Edits to a minibinder against an ATP-binding cassette domain-containing protein from Alkalimarinus

Target sequence: MLTPSVILSIQKLCSLHVGPIDLDINAQQCIGLSGSSGCGKSILLRAIADLTDHTGKMFLKGESYSSIEAPDWRRRVQLVPAESLWWHSSVSEHFQQPINQQYLSLLALKPKIEQQAVNQLSTGQKQRLAILRSLEKKPQVLLLDEPTASLDRDNTERVEALISTYLSTANAAAIWVSHDPEQLTRVANQGYKLVEGQLVTASSHEGDQA

Starting binder sequence: KKKKKDDDDDDDDELVEKIYKQFLKDAKENGGSSSKLFEKFFEDLRKASEKIFEKFLAFLKKKFGYDDPQYFFAAIAQ

The predicted pose of the binder on its target:
């Protein structure tokens, strides 16, 4: 039996009240993650990103987390948090290369935005640029914590399409946290709900009682 | 590339570590949750000295192993 495409393997991962978690994610796969507010979704993502204390084992393309230096893990496993932060005054200073013009167009961002000061940007512009900042690092795994919560419908759909394209062309994987079950149906190949610190398969009947 | 002031680099490293410790103290006293505090801190540091600002970014990358300084905030806001 071949297991040819597992990019990230998580075994007995625990952090605070979350876990033990077992989860394998394949290349080009997007895992949807839902659950009650405060149930630990962000705790799980931060643990996978190696930003908080945790126990258990993780493997990236078969290489043990414990054998990968922290900067390399965090570049290859990118957390896109719900609130983006900025540490330079201009947009362009946050990127190593000029921003791909096609990506700007796909996200409905004008080319001149690259020369703008960050304090001139809307929250939605910052979030879309923060996604591009993470993609520039060419991650193998994206951990998306409510990545479109601040966006209108059109820009939400643009981000969904961009991420889908990235996963396919870069042979990458994602975990997408969202409170919107219709969004998760559009973006995720497999859905889970976090309940009392455990992953359970998300029911396709969520919301059908209305 | 010739190095002329290795002792100056050591002094800068000590200063960066003191700045880091002071920021942690200030963040703890503010509840550790304000993105405005974080962004203001970087703005003030950058305006005071671009050299020290760049060394501070390098220090955070080395200490925490992250490409983006925003993960420093995420790590301490827990």
């Amino acid at each position: 039996m071949l297991t040819p495409s597992v990019i990230l393997s998580i075994q007995k991962l625990c952090s605070l009240h979350v876990g033990p978690i077992d989860l394998d994610i394949n290349a080009q796969q997007c895992i949807g993650l839902s659950g009650s507010s405060g149930c630990g979704k962000s705790i799980l993502l931060r643990a996978i990103a190696d930003l908080t204390d945790h126990t258990g084992k993780m493997f990236l393309k078969g290489e043990s987390y414990s054998s990968i230096e922290a900067p390399d893990w965090r570049r290859r496993v990118q957390l896109v948090p719900a609130e983006s932060l900025w540490w330079h005054s201009s947009v362009s200073e946050h990127f190593q290369q000029p921003i791909n013009q096609q990506y700007l167009s796909l996200l409905a961002l004008k080319p001149k935005i690259e020369q703008q000061a960050v304090n001139q940007l809307s929250t939605g512009q910052k979030q879309r640029l923060a996604i591009l900042r993470s993609l520039e690092k060419k991650p193998q795994v994206l951990l998306l914590d409510e990545p479109t919560a601040s966006l209108d419908r059109d820009n939400t759909e643009r981000v969904e399409a961009l991420i889908s394209t990235y996963l396919s062309t870069a042979n990458a994987a994602a975990i997408w946290v969202s409170h919107d079950p219709e969004q998760l149906t559009r973006v995720a190949n497999q859905g889970y709900k976090l309940v009392e610190g455990q992953l359970v398969t998300a029911s396709s009947h969520e919301g059908d009682q209305a | 590339k010739k190095k002329k002031k290795d002792d100056d680099d050591d002094d800068d490293d000590e200063l960066v570590e003191k700045i880091y410790k002071q920021f942690l103290k200030d963040a703890k006293e503010n509840g550790g949750s304000s993105s405005k505090l974080f962004e203001k801190f970087f703005e003030d540091l950058r305006k005071a000295s671009e050299k020290i600002f760049e060394k501070f970014l390098a220090f955070l990358k080395k200490k925490f192993g992250y490409d983006d300084p925003q993960y420093f905030f995420a790590a301490i806001a827990q």

Nothing was measured in a lab: every structure and outcome here was a computer prediction.

1. The binder's Phe38 was changed to Val and Arg46 to Tyr. Phe38 had rested against target Leu85, while Arg46 had hydrogen-bonded to the backbone of target Trp87 and leaned on His88. The pair came out behind in the prediction, so the starting sequence remained the working design, the best so far. Val38 still reached Leu85, but Tyr46 found no steady partner, and binder Phe73 left Leu85. The smaller side chain at 38 and the lost hydrogen bond were both plausible causes.

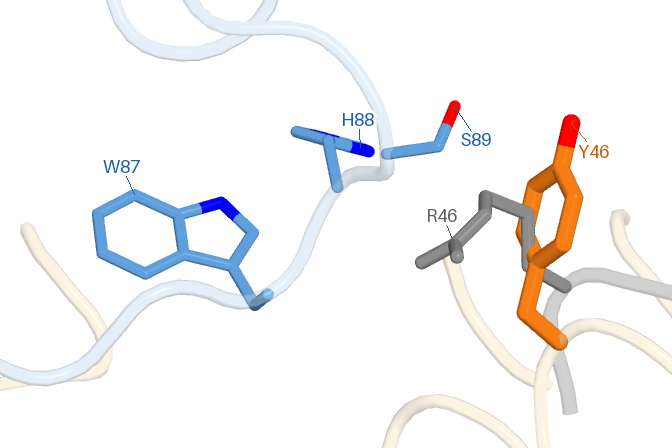
Arg46 to Tyr near target Trp87, His88 and Ser89, with the old side chain gray, the new one orange and target residues blue. In every panel, a dashed line is a polar contact in that particular model; the discussion ignores those that don't recur across predictions.

2. Leu57 to Glu replaced a binder residue that lay against target Trp87. The prediction put this trial behind, and the edit was dropped. Glu57 only grazed Trp87 and His88. A carboxylate prefers water, and probably made a poor substitute for leucine against the broad, largely nonpolar tryptophan ring.

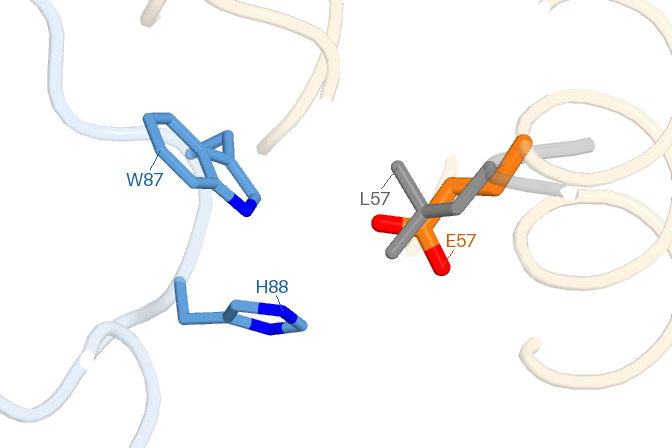
Leu57 to Glu, with target Trp87 and His88.

3. Two binder edits came together, Glu39 to Pro and Phe53 to His. Glu39 had packed against target Trp86 and hydrogen-bonded to its backbone, and Phe53 had touched target His88. This variant came out behind and was set aside. The model could not place it on the target with confidence, so no new contacts could be read. Proline lacks a backbone NH and may have distorted the second helix, though this trial could not separate the edits.

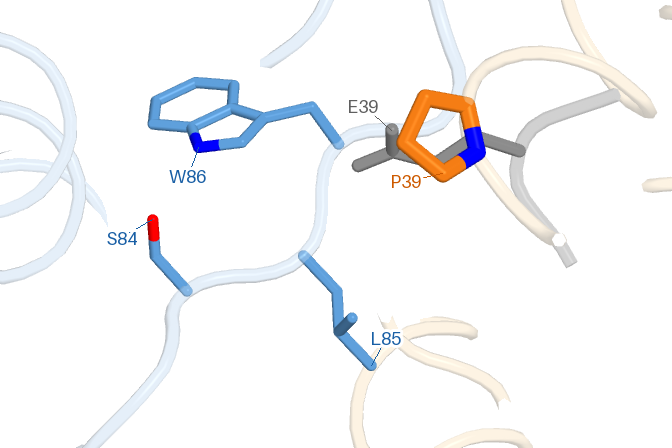
Glu39 to Pro, with target Ser84, Leu85 and Trp86.

4. Ser35 to Val was paired with Phe53 to His. Binder Ser35 had hydrogen-bonded to target Glu83, and Phe53 had sat against target His88. The result came out ahead in the prediction, and both edits entered the working design. Val35 packed against Glu83 and Leu85, while His53 hydrogen-bonded to the Trp87 backbone, which a phenyl ring cannot do. The binder's terminal Gln78 also met target Leu16. Either edit could have helped, and proline now looked the likelier problem in trial 3.

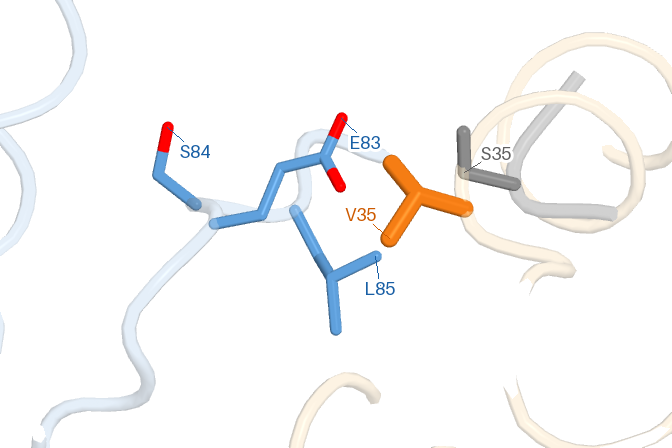
Ser35 to Val, with target Glu83, Ser84 and Leu85.

5. In the binder's first helix, Asp7 was changed to Lys and Ile19 to Val. Neither had a steady contact with the target. The prediction came out about level, and the edits were not kept. Both new residues also stayed off the interface, which probably explained the indifference. Elsewhere, binder Ala74 met target Leu51, and binder Gln78 left target Leu16.

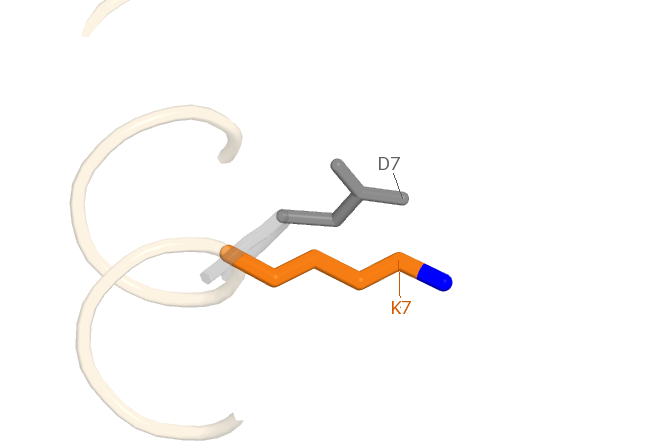
Asp7 to Lys, with no target residue near enough to draw.

6. Tyr71 to Gln altered the binder's fourth helix. In the working design, the tyrosine had packed against target Leu51, Gln78 and Leu79, hydrogen-bonding to Gln78 and the Leu79 backbone. The edit came out far ahead in the prediction and was carried forward. Gln71 kept the Leu51 contact and hydrogen-bonded to the backbone of target Arg74. Its neighbor Gln70 gained packing on target Pro81 and a hydrogen bond to the Leu85 backbone. The slimmer, flexible amide may have let the helix settle better, even though the ring had touched more of the target.

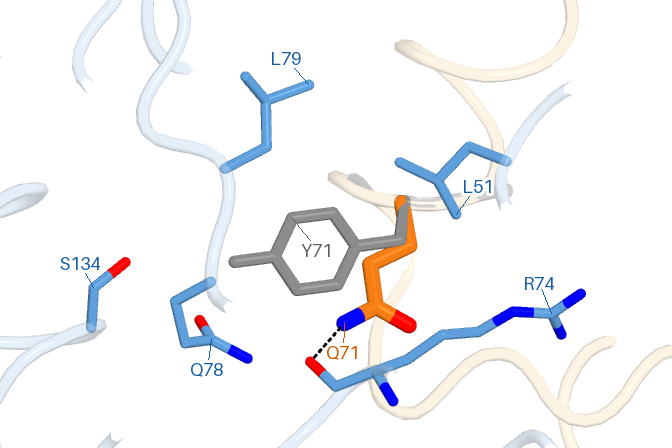
Tyr71 to Gln, with target Leu51, Arg74, Gln78, Leu79 and Ser134.

7. Binder Arg46 was changed to Asp and Tyr66 to Leu. Arg46 had bonded to the target's Trp87 backbone and touched His88 and Ser89; Tyr66, in a loop, had lain against target Leu51 and Arg74. The variant fell far behind in the prediction and was discarded. Asp46 had no steady contact, Leu66 kept only Arg74, and binder Gln71 moved its hydrogen bond from the Arg74 backbone to that of Leu79. Like tyrosine earlier, aspartate apparently could not replace arginine's long, flexible donor, although Leu66 may have shared the cost.

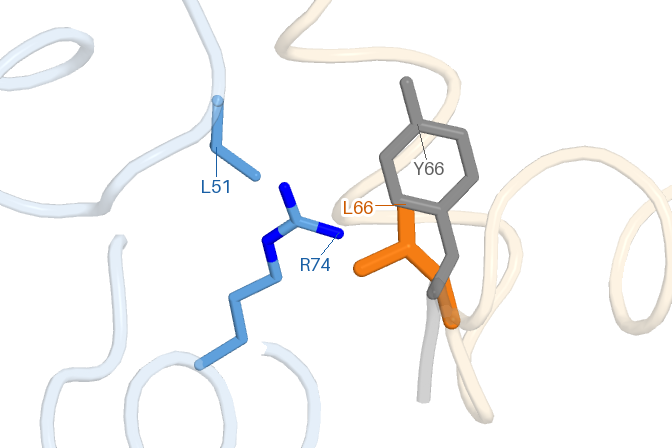
Tyr66 to Leu, with target Leu51 and Arg74.

8. Lys1 to Arg, at the binder's N terminus, came with Ala27 to Val in its first helix. Neither original residue touched the target steadily. The pair came out ahead in the prediction, and both joined the working design. The new side chains made no steady target contacts either, so the interface offered no explanation for the gain.

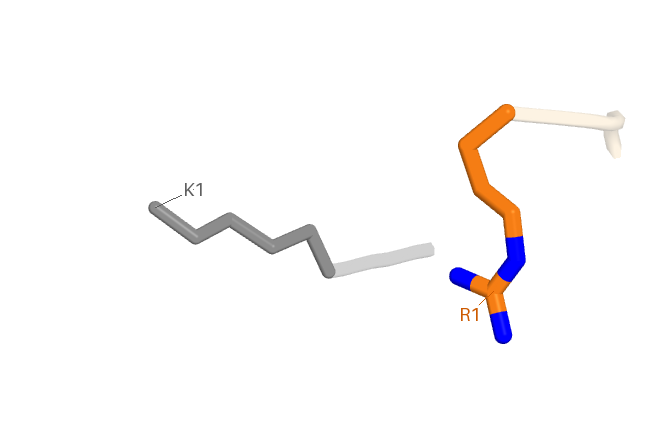
Lys1 to Arg, with the old binder laid onto the new pose and no target residue near enough to draw.

9. Binder Phe42 was changed to Met and Gln70 to Tyr. Phe42 had packed against target Trp87. Gln70 had touched target Pro81 and Leu85 and hydrogen-bonded to Arg133 and the Leu85 backbone. The prediction placed the pair behind, and neither was kept. Met42 still met Trp87, and Tyr70 lay against Leu79, Pro81 and Leu85 without glutamine's hydrogen bonds. Those bonds may have mattered more than added bulk, though losing the ring at 42 could also have hurt.

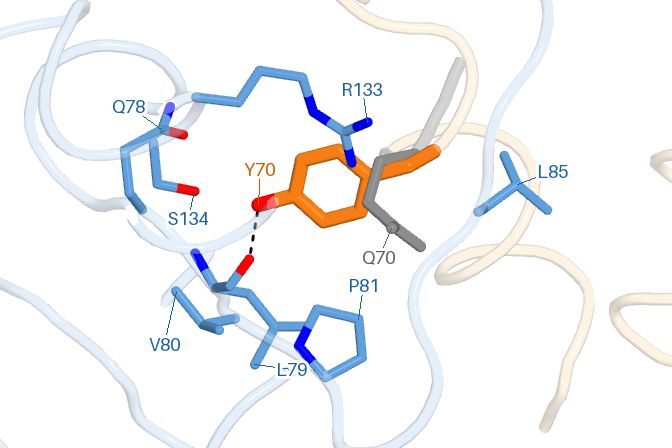
Gln70 to Tyr, with target residues including Leu79, Pro81, Leu85 and Arg133.

10. Gly65 to Val changed the loop between the binder's third and fourth helices, where the glycine backbone had hydrogen-bonded to target Arg74. This edit landed far behind in the prediction and was dropped. Val65 touched target Pro71 instead, and the Arg74 bond was gone. Glycine can adopt backbone angles that are costly for a beta-branched residue, so valine probably reshaped the turn that presented this bond.

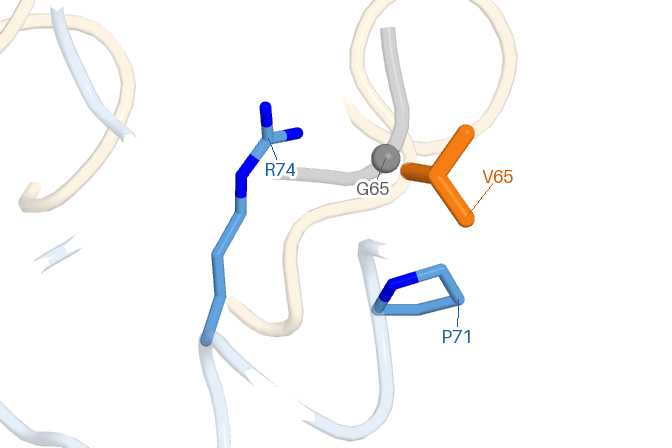
Gly65 to Val, with target Pro71 and Arg74.

11. The binder's fourth helix received Phe73 to Trp and Ala75 to Leu. Phe73 had only brushed target Leu85, while Ala75 had packed against target Leu51. The two came out far behind and were not retained. Trp73 now packed on Leu85, but Leu75 hardly reached Leu51. Binder Val35 also lost target Ser84, and Glu39 lost Leu85. The extra bulk may have shifted the binder off its seat, with neither edit separable as the cause.

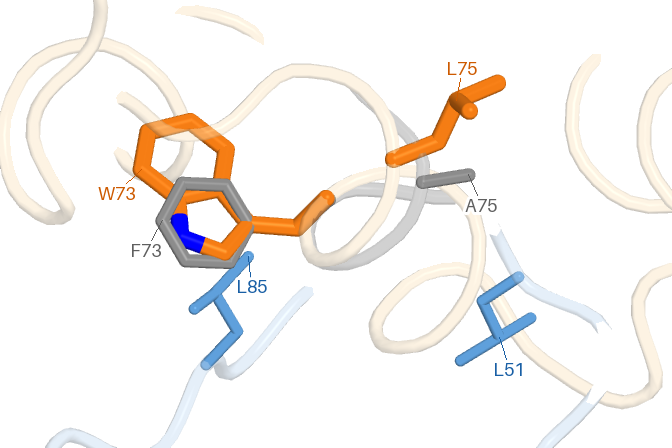
Ala75 to Leu and Phe73 to Trp, with target Leu51 and Leu85.

12. Val35 to Ile was combined with Phe42 to Met. Binder Val35 had covered target Glu83, Ser84 and Leu85, and Phe42 had rested on Trp87. The prediction left this variant behind the working design, which stayed unchanged. Ile35 kept Glu83 and Leu85 but missed Ser84, Met42 kept Trp87, and binder His53 lost its packing on His88. Met42 had also appeared in trial 9, hinting that a ring suited Trp87 better, but it was never tested alone.

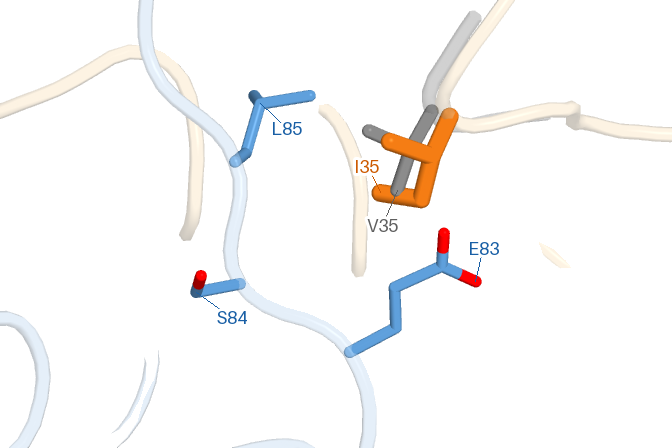
Val35 to Ile, with target Glu83, Ser84 and Leu85.

13. Binder Val35 was returned to Ser, and Gln71 was changed to Glu. Val35 had spanned target Glu83 to Leu85; Gln71 had touched target Leu51 and bonded to the Arg74 backbone. The pair came out far behind in the prediction and was discarded. Ser35 made a backbone hydrogen bond to Glu83 in place of valine's packing. Glu71 touched Leu51 and Arg74 but lost the hydrogen bond, probably because a carboxylate cannot donate one as an amide can. A new salt bridge from binder Glu39 to target Lys126 evidently did not compensate.

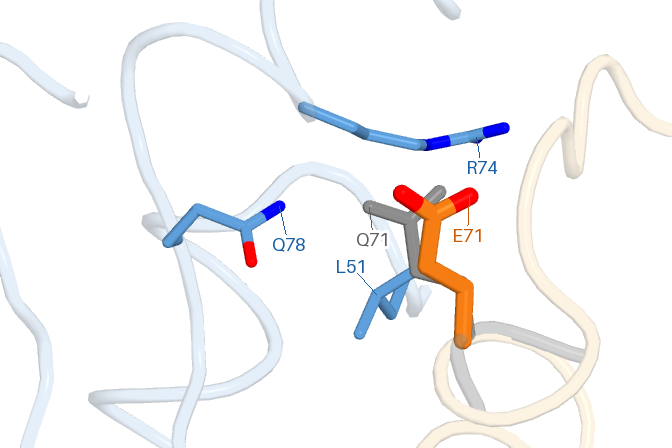
Gln71 to Glu, with target Leu51, Arg74 and Gln78.

14. Phe64 to Lys came with Ile76 to Leu. Binder Phe64 had hydrogen-bonded through its backbone to target Arg74, and Ile76 had no steady partner. The prediction showed little change, and the working design stood. Lys64 only skimmed Arg74, while Leu76 stayed off the target. The backbone bond at 64 therefore seemed dispensable, though a new contact between binder Gln70 and target Ser84 may have offset its loss.

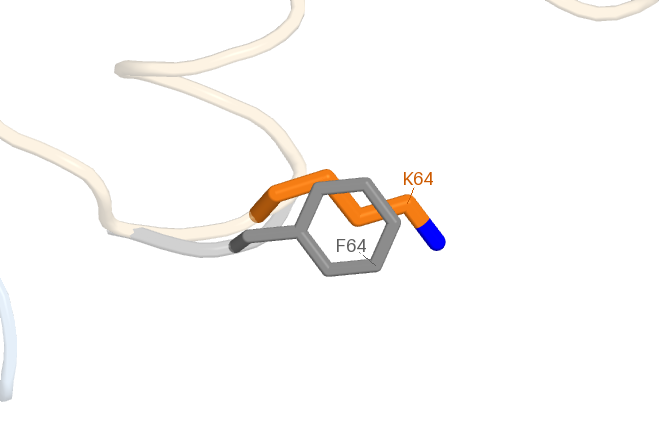
Phe64 to Lys, with no target residue near enough to draw.

15. In the binder's third helix, Lys51 was changed to Arg and Ala58 to Glu. Neither had held a steady target contact. The variant came out roughly even with the working design and was not adopted. Both replacements stayed clear of the target, presumably leaving their charges little to act on. Binder His53 lost its packing against target His88 without an evident penalty.

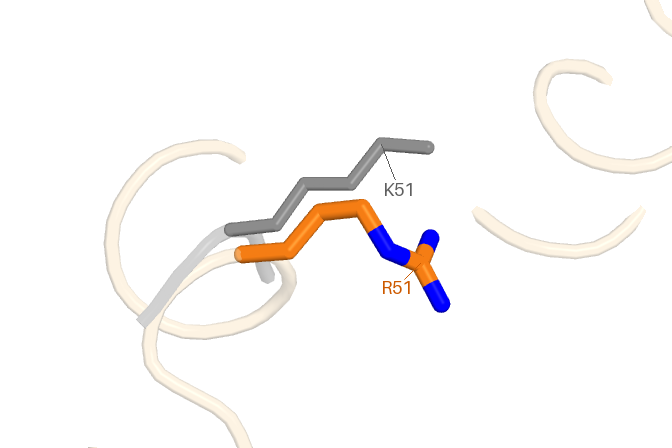
Lys51 to Arg, with no target residue near enough to draw.

16. Leu57 to Phe was tried with Ala75 to Gly. Binder Leu57 had packed on target Trp87, and Ala75 on target Leu51. These edits came out behind in the prediction and were dropped. Phe57 reached both Trp87 and His88, while binder His53 lost its His88 contact. Gly75 barely met Leu51 and Thr52. The larger ring may have crowded His53, and glycine both removed a packing methyl group and may have loosened the helix.

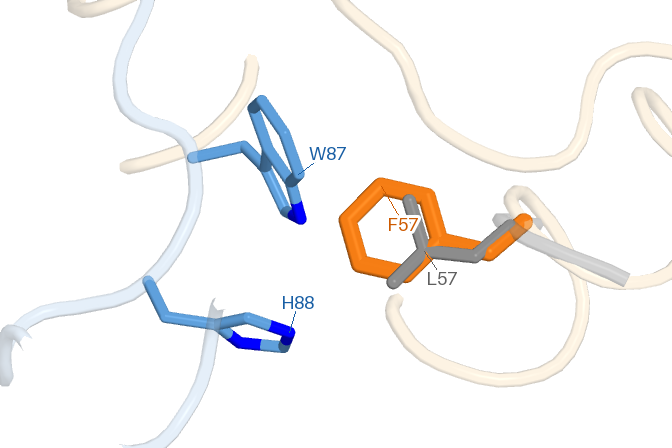
Leu57 to Phe, with target Trp87 and His88.

17. Binder Val35 was changed to Lys and Gly65 to Ile. Val35 had lain across target Glu83 to Leu85, and the Gly65 backbone had bonded to target Arg74. The prediction put the variant far behind, so neither edit survived. Lys35 touched Glu83 and Leu85 but formed no salt bridge. Ile65 met target Pro71 and lost the Arg74 bond, just as valine had, and binder Glu39, Arg46 and Gln71 each lost packing. Trial 10 suggested that a branched residue at 65 could account for much of this.

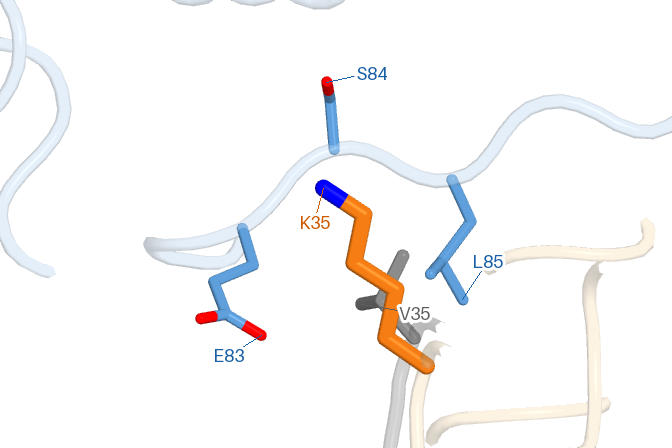
Val35 to Lys, with target Glu83, Ser84 and Leu85.

18. Tyr66 to Ile was paired with Gln78 to Met. Binder Tyr66 had packed against target Leu51 and Arg74, while binder Gln78 had just brushed the target's Arg46. The pair came out behind in the prediction and was not kept. Met78 had no steady contact. Ile66 retained only Arg74, and binder Gln71 switched its hydrogen bond from the Arg74 backbone to that of Leu79. Leu66 had shown the same pattern, suggesting that tyrosine's ring both reached Leu51 and helped position Gln71.

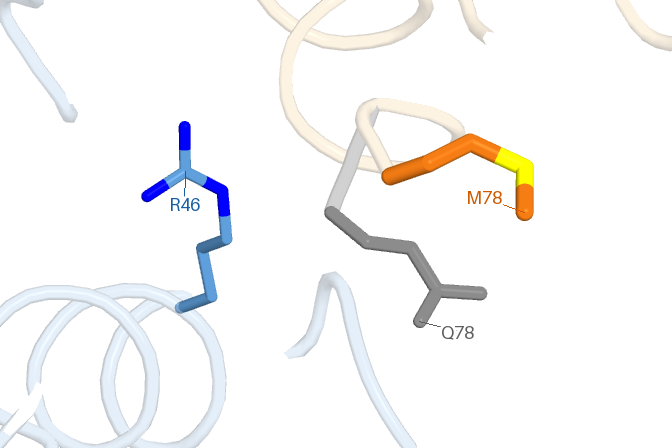
Binder Gln78 to Met, with target Arg46.

The best design overall was the one from trial 8, which came out far ahead of the start and had a confidently predicted interface. It carried Lys1 to Arg, Ala27 to Val, Ser35 to Val, Phe53 to His and Tyr71 to Gln.

Final binder sequence: RKKKKDDDDDDDDELVEKIYKQFLKDVKENGGSSVKLFEKFFEDLRKASEKIHEKFLAFLKKKFGYDDPQQFFAAIAQ

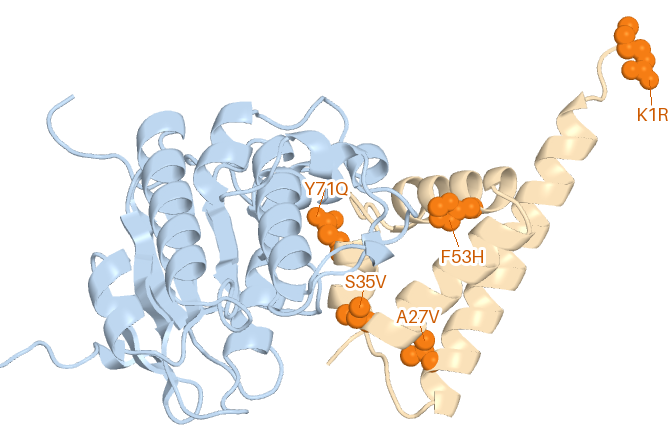
The final complex, with the target pale blue, the binder pale orange and the side chains that differ from the start as orange spheres.

Along the target's loop from Glu83 to His88, the predictions favored nonpolar packing combined with hydrogen bonds to the backbone. On the binder, that meant compact Val35 and aromatic Phe38 against Leu85, and Phe42, Leu57 and Pro69 around Trp87. Glu39 bonded to the Trp86 backbone, and Arg46 and His53 to that of Trp87.

Around target Leu51 and Arg74, they favored glycine at binder position 65, the tyrosine ring at 66, a neutral amide at 71 and a small alanine at 75. The amide of binder Gln70 linked target Leu85 and Arg133. Binder Asp67 and Asp68 formed salt bridges with target Lys137, though neither was tested.

The clearest things to avoid, each shown by a lone edit, were a carboxylate at 57, a branched residue at 65 and tyrosine in place of glutamine at 71. Paired edits argued less firmly against proline at 39, methionine at 42, replacing Arg46 or Tyr66, tyrosine at 70, glutamate at 71 and extra bulk at 73 and 75.